Scientist: The target is the polymerase nucleotidyl transferase domain-containing protein from unclassified Elusimicrobiota, possibly just one domain of it.

Target sequence: MAKTQNKIKEIIKEYIVLLSQDIEIRKIILFGSFAKGKHYKDSDIDLAIISPDFRDKDHIENMKFLIYKTINLEGPPIEPLPYTPEEYKKCDSRSFLAEIKRTGKVIFSH

Starting minibinder: DKEEELEKVKEFLLDSYEELSSRLKDPLERRVLRSAFKNAMPQAEANAEDPSKAFEEAKSLRERAEKFFFQ

This is the structural model for those sequences.
Amino acid sequence: MAKTQNKIKEIIKEYIVLLSQDIEIRKIILFGSFAKGKHYKDSDIDLAIISPDFRDKDHIENMKFLIYKTINLEGPPIEPLPYTPEEYKKCDSRSFLAEIKRTGKVIFSH
Amino acid sequence: DKEEELEKVKEFLLDSYEELSSRLKDPLERRVLRSAFKNAMPQAEANAEDPSKAFEEAKSLRERAEKFFFQ
Repeated sequence: MAKTQNKIKEIIKEYIVLLSQDIEIRKIILFGSFAKGKHYKDSDIDLAIISPDFRDKDHIENMKFLIYKTINLEGPPIEPLPYTPEEYKKCDSRSFLAEIKRTGKVIFSH
Repeated sequence: DKEEELEKVKEFLLDSYEELSSRLKDPLERRVLRSAFKNAMPQAEANAEDPSKAFEEAKSLRERAEKFFFQ
């Protein structure tokens, strides 16, 4: 249990290093099965990435950037979602992001 | 009634994903598309009380994905 969580933390730290070369990261939230402690061997690492640099590009373009930065990482696949600081701050209480905020774990905050 | 309309939104999302995915040859682009649509399902469920809004968001996602990959 602790060894698996430490490995996941190391993978996420490596991902943060890669992303930081190109974007300013404000916050990362771990959600989904790993946040709930209900993961399988093949479970994805679900991350919400908050960055002001996502303001200037289409949502799908931001998603492509985030996904393409995962391809050489070892371990469970990272499934990233891009959000702007404005989206994070002003989300509808019924939105999926609001659910992520309620059930997720902040693992990085600037 | 609203439950039936929500199921139509989910069907539209699945059909849109399958159609767009079939037109992409690059596995990484397919992964991006899959991720975009995977998270649209819980967003649609969050809008179950307002199926018209859920449909508009689903159509918007479909339109943006088509523009991004094919224009």

All structures and binding effects here come from computation, not measurement.

What does A46S+F68L do in the first step?

Colleague: It comes out level with the start in the prediction, so neither substitution is kept. Binder position 46, in helix 2, lies against target S95 as either alanine or serine. In helix 3, the smaller leucine still meets target I60 and E61 but no longer reaches K64. Binder L61 picks up target I60 while binder N39 loses target F96, so the changes may offset one another.

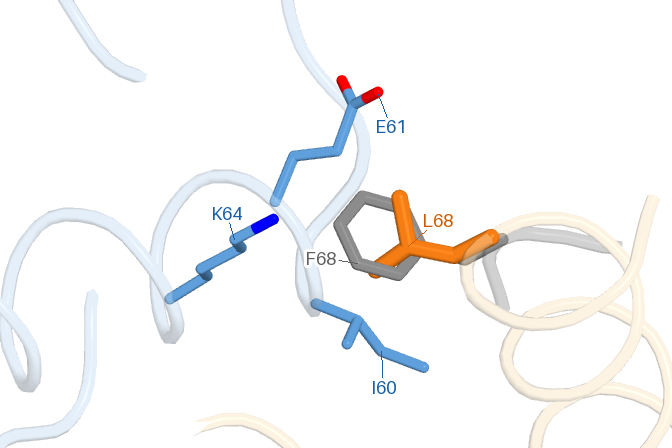
F68L beside target I60, E61 and K64, with the old side chain in gray, the new one in orange and target residues in blue. Only one of the repeated predictions is pictured each time, with dashes for its possible hydrogen bonds; the text goes by what most predictions agree on, which may be fewer bonds.

Scientist: What about S35L, in helix 2?

Colleague: That comes out ahead in the prediction and becomes the best design so far. The serine touches target M63 and hydrogen-bonds to E79. Leucine gives up that bond but nestles among target M63, I67, E79, P80 and L81. These surroundings are mostly nonpolar, so covering them with a larger hydrophobic side chain is probably worth more than the hydrogen bond.

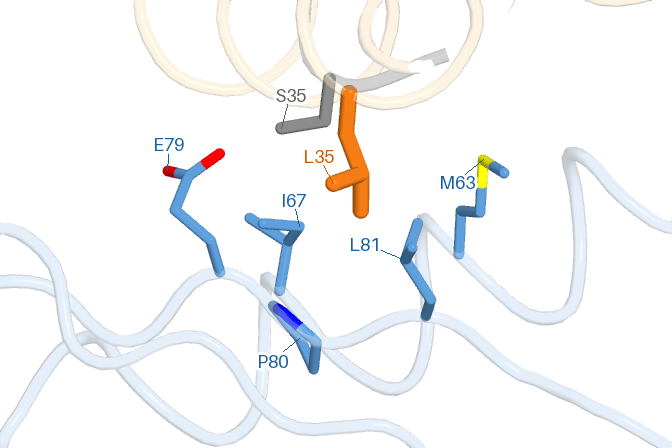
S35L among target M63, I67, E79, P80 and L81.

Scientist: With L35 in place, how does E29D fare?

Colleague: It falls behind in the prediction and is dropped. The glutamate, in helix 2, only grazes target Y68, whereas the shorter aspartate forms a salt bridge with target K64. The contacts don't explain the setback, though an exposed salt bridge often contributes little because water competes for both charges.

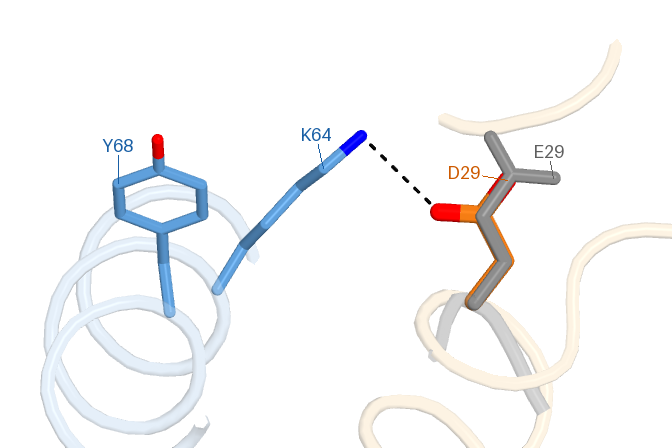
E29D near target K64 and Y68.

Scientist: And L28G, near the beginning of that helix?

Colleague: The prediction puts it far behind, so leucine stays. L28 rests against target Y68 and I71, while glycine hardly meets Y68 and loses I71. Binder E29 gains a backbone hydrogen bond to Y68, and binder V32 gains Y68 but loses target M63. The likely cost is lost hydrophobic cover, and glycine's flexibility may also loosen the helix.

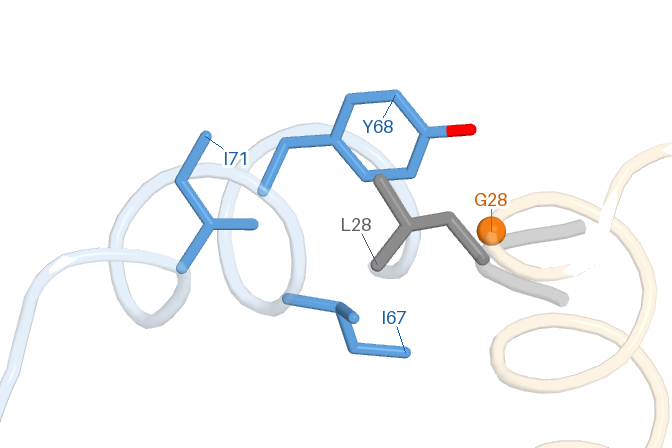
L28G facing target I67, Y68 and I71.

Scientist: What happens with N39T+P42K, further along helix 2?

Colleague: The pair comes out ahead in the prediction and joins L35 in the best design so far. Before this step, N39 only brushes target Y83 and F96, and P42 has no lasting contact. Now threonine sits against target L81 and F96, and lysine also lies on F96. Binder Q43 gains target S95, binder L61 gains target I60, and binder R64 forms a salt bridge with target D58, although binder K38 loses its bridge to target D46.

Threonine's methyl group and lysine's hydrocarbon stretch suit a nonpolar patch, and removing a proline may let the helix settle. The substitutions arrive together, so neither can take the credit alone.

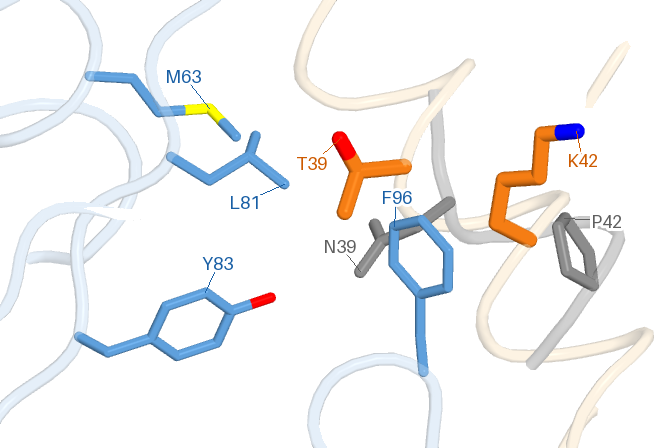
N39T+P42K with target M63, L81, Y83 and F96.

Scientist: Over in helix 1, what does E4A+E11R do?

Colleague: It makes no real difference in the prediction and isn't kept. Neither position has a persistent contact with the target, before or after. The binder becomes less negative, but apparently too far from the interface to matter.

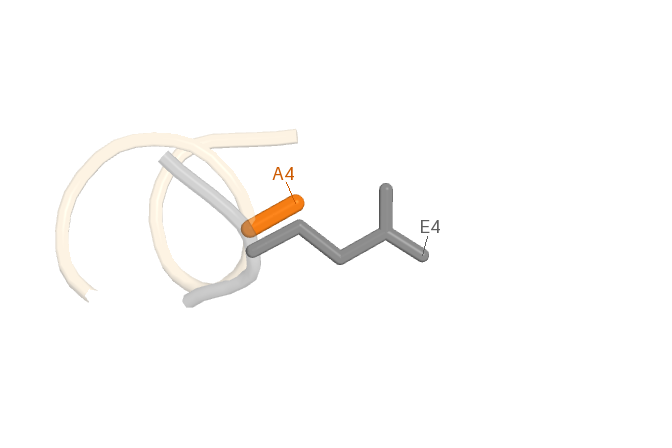
E4A, with no target residue near enough to be drawn.

Scientist: How about L28I?

Colleague: The prediction is a tie, and leucine remains. Isoleucine covers target Y68 and I71 just as leucine does, and binder E29 gains a salt bridge with target K64. Set beside glycine, this suggests that hydrophobic bulk matters more here than where the side chain branches.

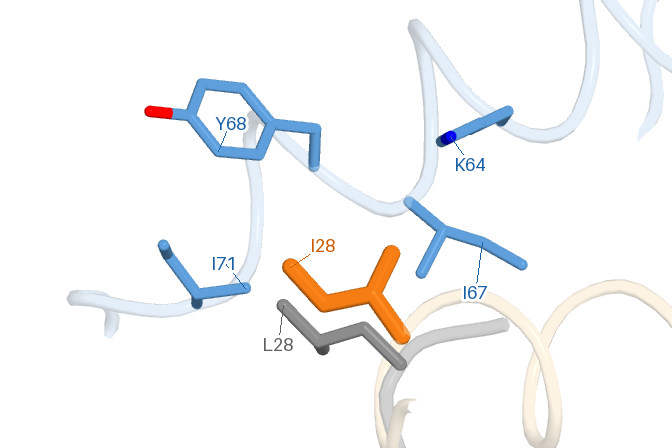
L28I alongside target K64, I67, Y68 and I71.

Scientist: What comes of A65S, in helix 3?

Colleague: It comes out even in the prediction, so alanine stays. Both side chains only skim target I60, and the added hydroxyl finds no hydrogen-bond partner on the target.

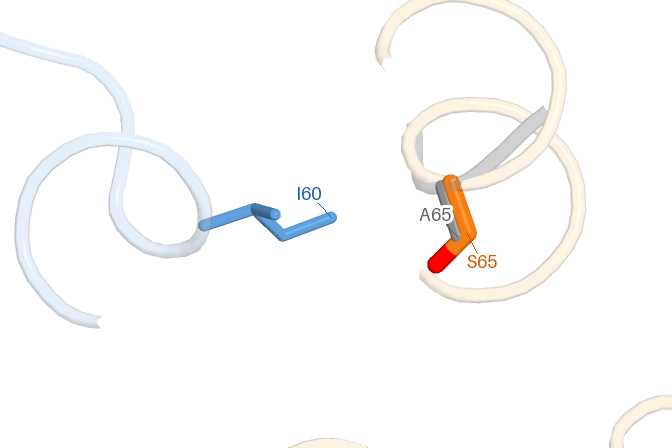
A65S next to target I60.

Scientist: And S52A+E56R, earlier in that helix?

Colleague: The predicted result hardly moves, and the pair is set aside. Neither the old nor the new residues hold a contact with the target, which probably explains why even a charge reversal goes unnoticed.

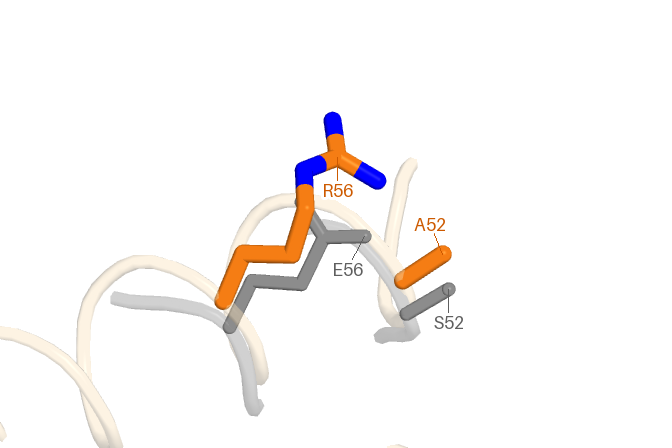
S52A+E56R, with no target residue within drawing range.

Scientist: What does L28F+L61A give?

Colleague: It draws level with the best design so far in the prediction and isn't adopted. Phenylalanine at 28 keeps target Y68, leaves I71, and leans on K64 and I67. In helix 3, alanine at 61 loses leucine's contact with target I60. Binder V32 also loses target M63, and the salt bridge from binder R64 to target D58 disappears. The ring may make up for those losses, or they may be minor; this step can't tell us which.

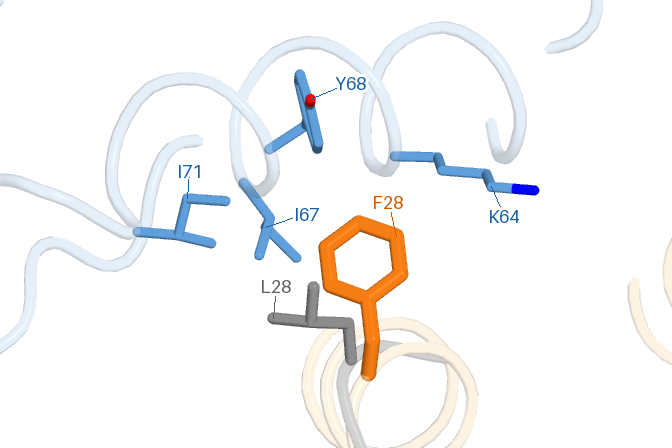
L28F against target K64, I67, Y68 and I71.

Scientist: How does L35F+K42E do?

Colleague: It comes out behind in the prediction, so L35 and K42 stay. Phenylalanine meets the same target residues as leucine: M63, I67, E79, P80 and L81. Glutamate, like lysine, lies on target F96. Binder T39 loses F96 while binder Q43 and A46 gain it, and binder V32 gains target Y68. The rigid ring may fit less well, or a negative charge may suit the aromatic F96 less than a positive one, but the two effects can't be separated.

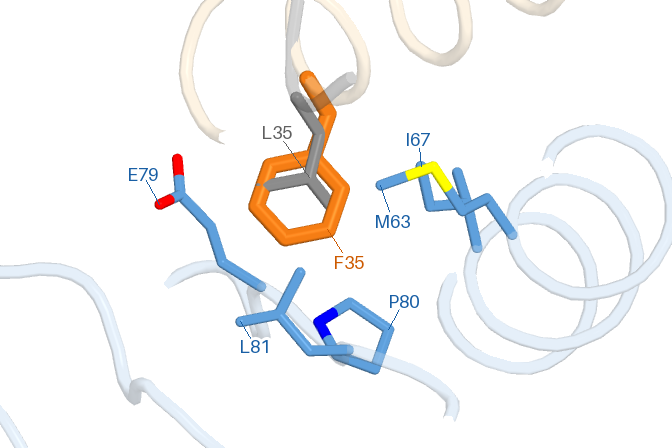
L35F surrounded by target M63, I67, E79, P80 and L81.

Scientist: What about D26Y, in the loop before helix 2?

Colleague: The prediction is essentially unchanged, and aspartate is retained. It makes only glancing contact with target Y68, and tyrosine finds no stable contact at all. A large aromatic side chain seems to offer nothing without a surface to lie on.

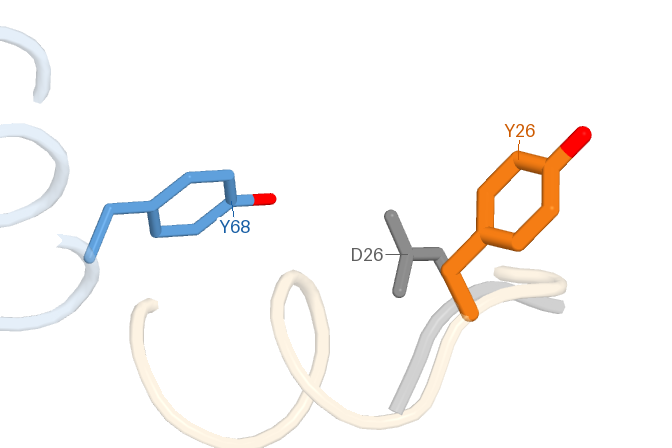
D26Y near target Y68.

Scientist: What is the effect of Q43I+F69M?

Colleague: In the prediction it comes out behind, and both are discarded. Q43, in helix 2, touches target S95 and hydrogen-bonds to the backbone of F96. Isoleucine leans on F96, but its side chain cannot make that bond. At the end of helix 3, methionine keeps phenylalanine's contact with target I60. Binder F68 trades target K64 for D58, and binder E29 gains a salt bridge with that lysine. The missing hydrogen bond is a plausible cause, though the more flexible methionine could also be responsible.

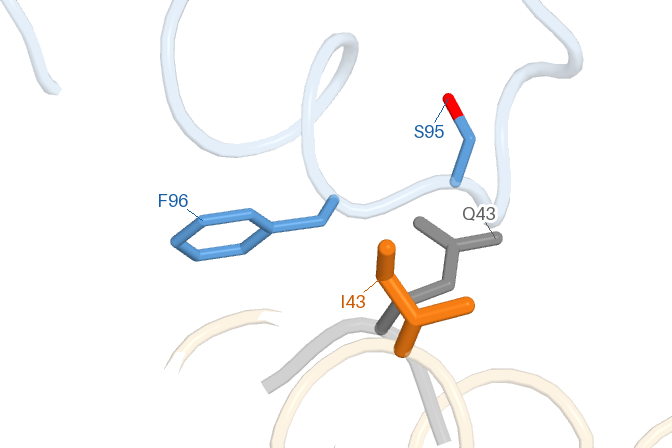
Q43I beside target S95 and F96.

Scientist: What does E29D do now that T39 and K42 are present?

Colleague: This time it comes out level in the prediction, and glutamate stays. E29 lightly touches target K64 and Y68, and aspartate again forms the salt bridge with K64. The earlier penalty seems to depend on the rest of the design, but in neither setting does this bridge bring a predicted benefit.

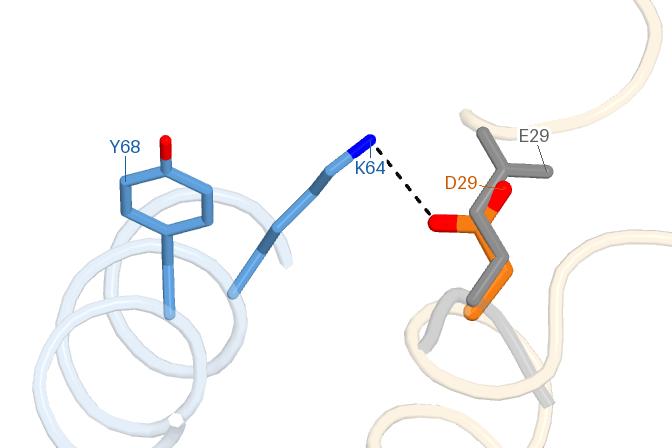
E29D with target K64 and Y68.

Scientist: And D26Y+L35Y?

Colleague: That pair lands behind in the prediction and isn't kept. Y26 again has no lasting contact. Y35 retains leucine's target neighbors and adds a hydrogen bond to the backbone of E79, while binder V32 trades target M63 for Y68 and binder Q43 gains packing against target F96. Since D26Y alone makes no difference, L35Y is the likely cause. Together with the phenylalanine step, this hints that a ring suits the site less well than leucine, even with an extra hydrogen bond.

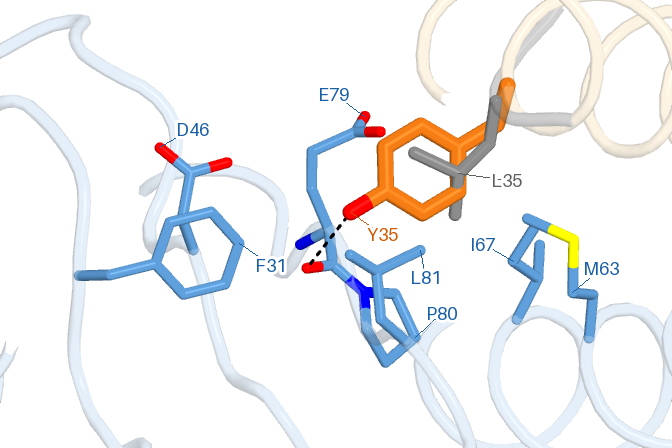
L35Y among target F31, D46, M63, I67, E79, P80 and L81.

Scientist: How does Q43D turn out?

Colleague: It finishes about even in the prediction, so glutamine stays. Aspartate loses contact with target S95 but preserves the hydrogen bond to the F96 backbone, and binder T39 loses its contact with F96. This fits the idea that polar bonding matters at 43, without proving that isoleucine causes the earlier setback.

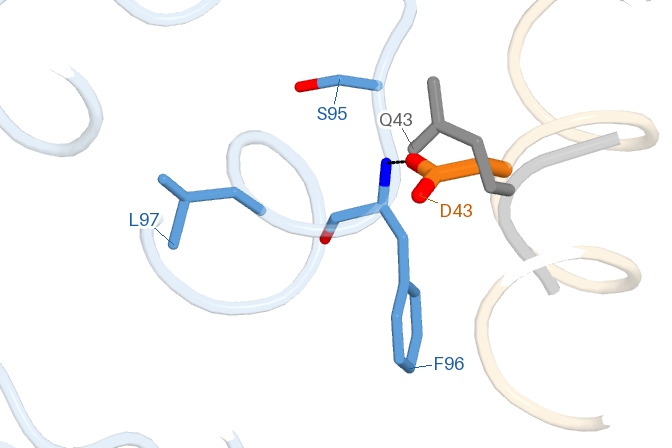
Q43D near target S95, F96 and L97.

Scientist: Which design is best overall?

Colleague: The one carrying S35L+N39T+P42K. It comes out far ahead of the start in the prediction, with a confidently modelled interface.

Final sequence: DKEEELEKVKEFLLDSYEELSSRLKDPLERRVLRLAFKTAMKQAEANAEDPSKAFEEAKSLRERAEKFFFQ

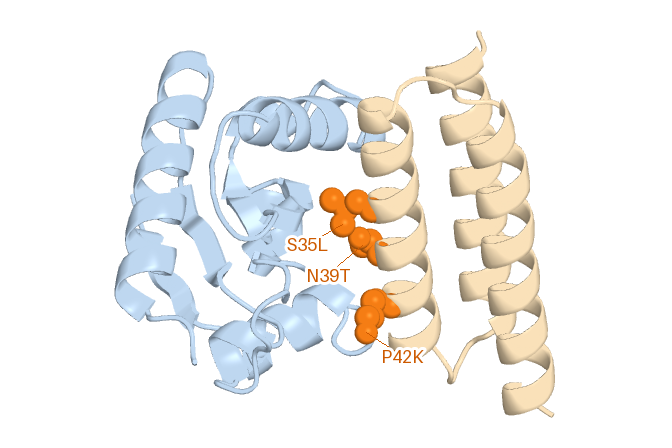
The final complex, with the target in pale blue, the binder in pale orange and side chains that differ from the start as orange spheres.

Scientist: So what does this target want from a binder?

Colleague: The predictions favor a hydrophobic stripe along binder helix 2. Position 28 needs bulk against target Y68 and I71, with leucine and isoleucine doing equally well. Leucine is favored at 35, among target M63, I67, E79, P80 and L81. Further along, T39 and K42 are favored as a pair over target L81 and F96, and 43 seems to suit a polar side chain that can bond to the F96 backbone.

Other modelled contacts come from residues that are never varied. Binder V32 lies on target M63, K64 and I67, binder R31 hydrogen-bonds to target T70 and the I78 backbone, and binder K38 and R64 form salt bridges with target E79 and D58, respectively. Helix 3 also covers target I60 with the hydrophobic L61, F68 and F69.

The predictions argue against glycine at 28, probably against aromatic rings at 35, and against combining I43 with M69. They show no gain from a salt bridge between binder position 29 and target K64, or from the substitutions tried away from the interface.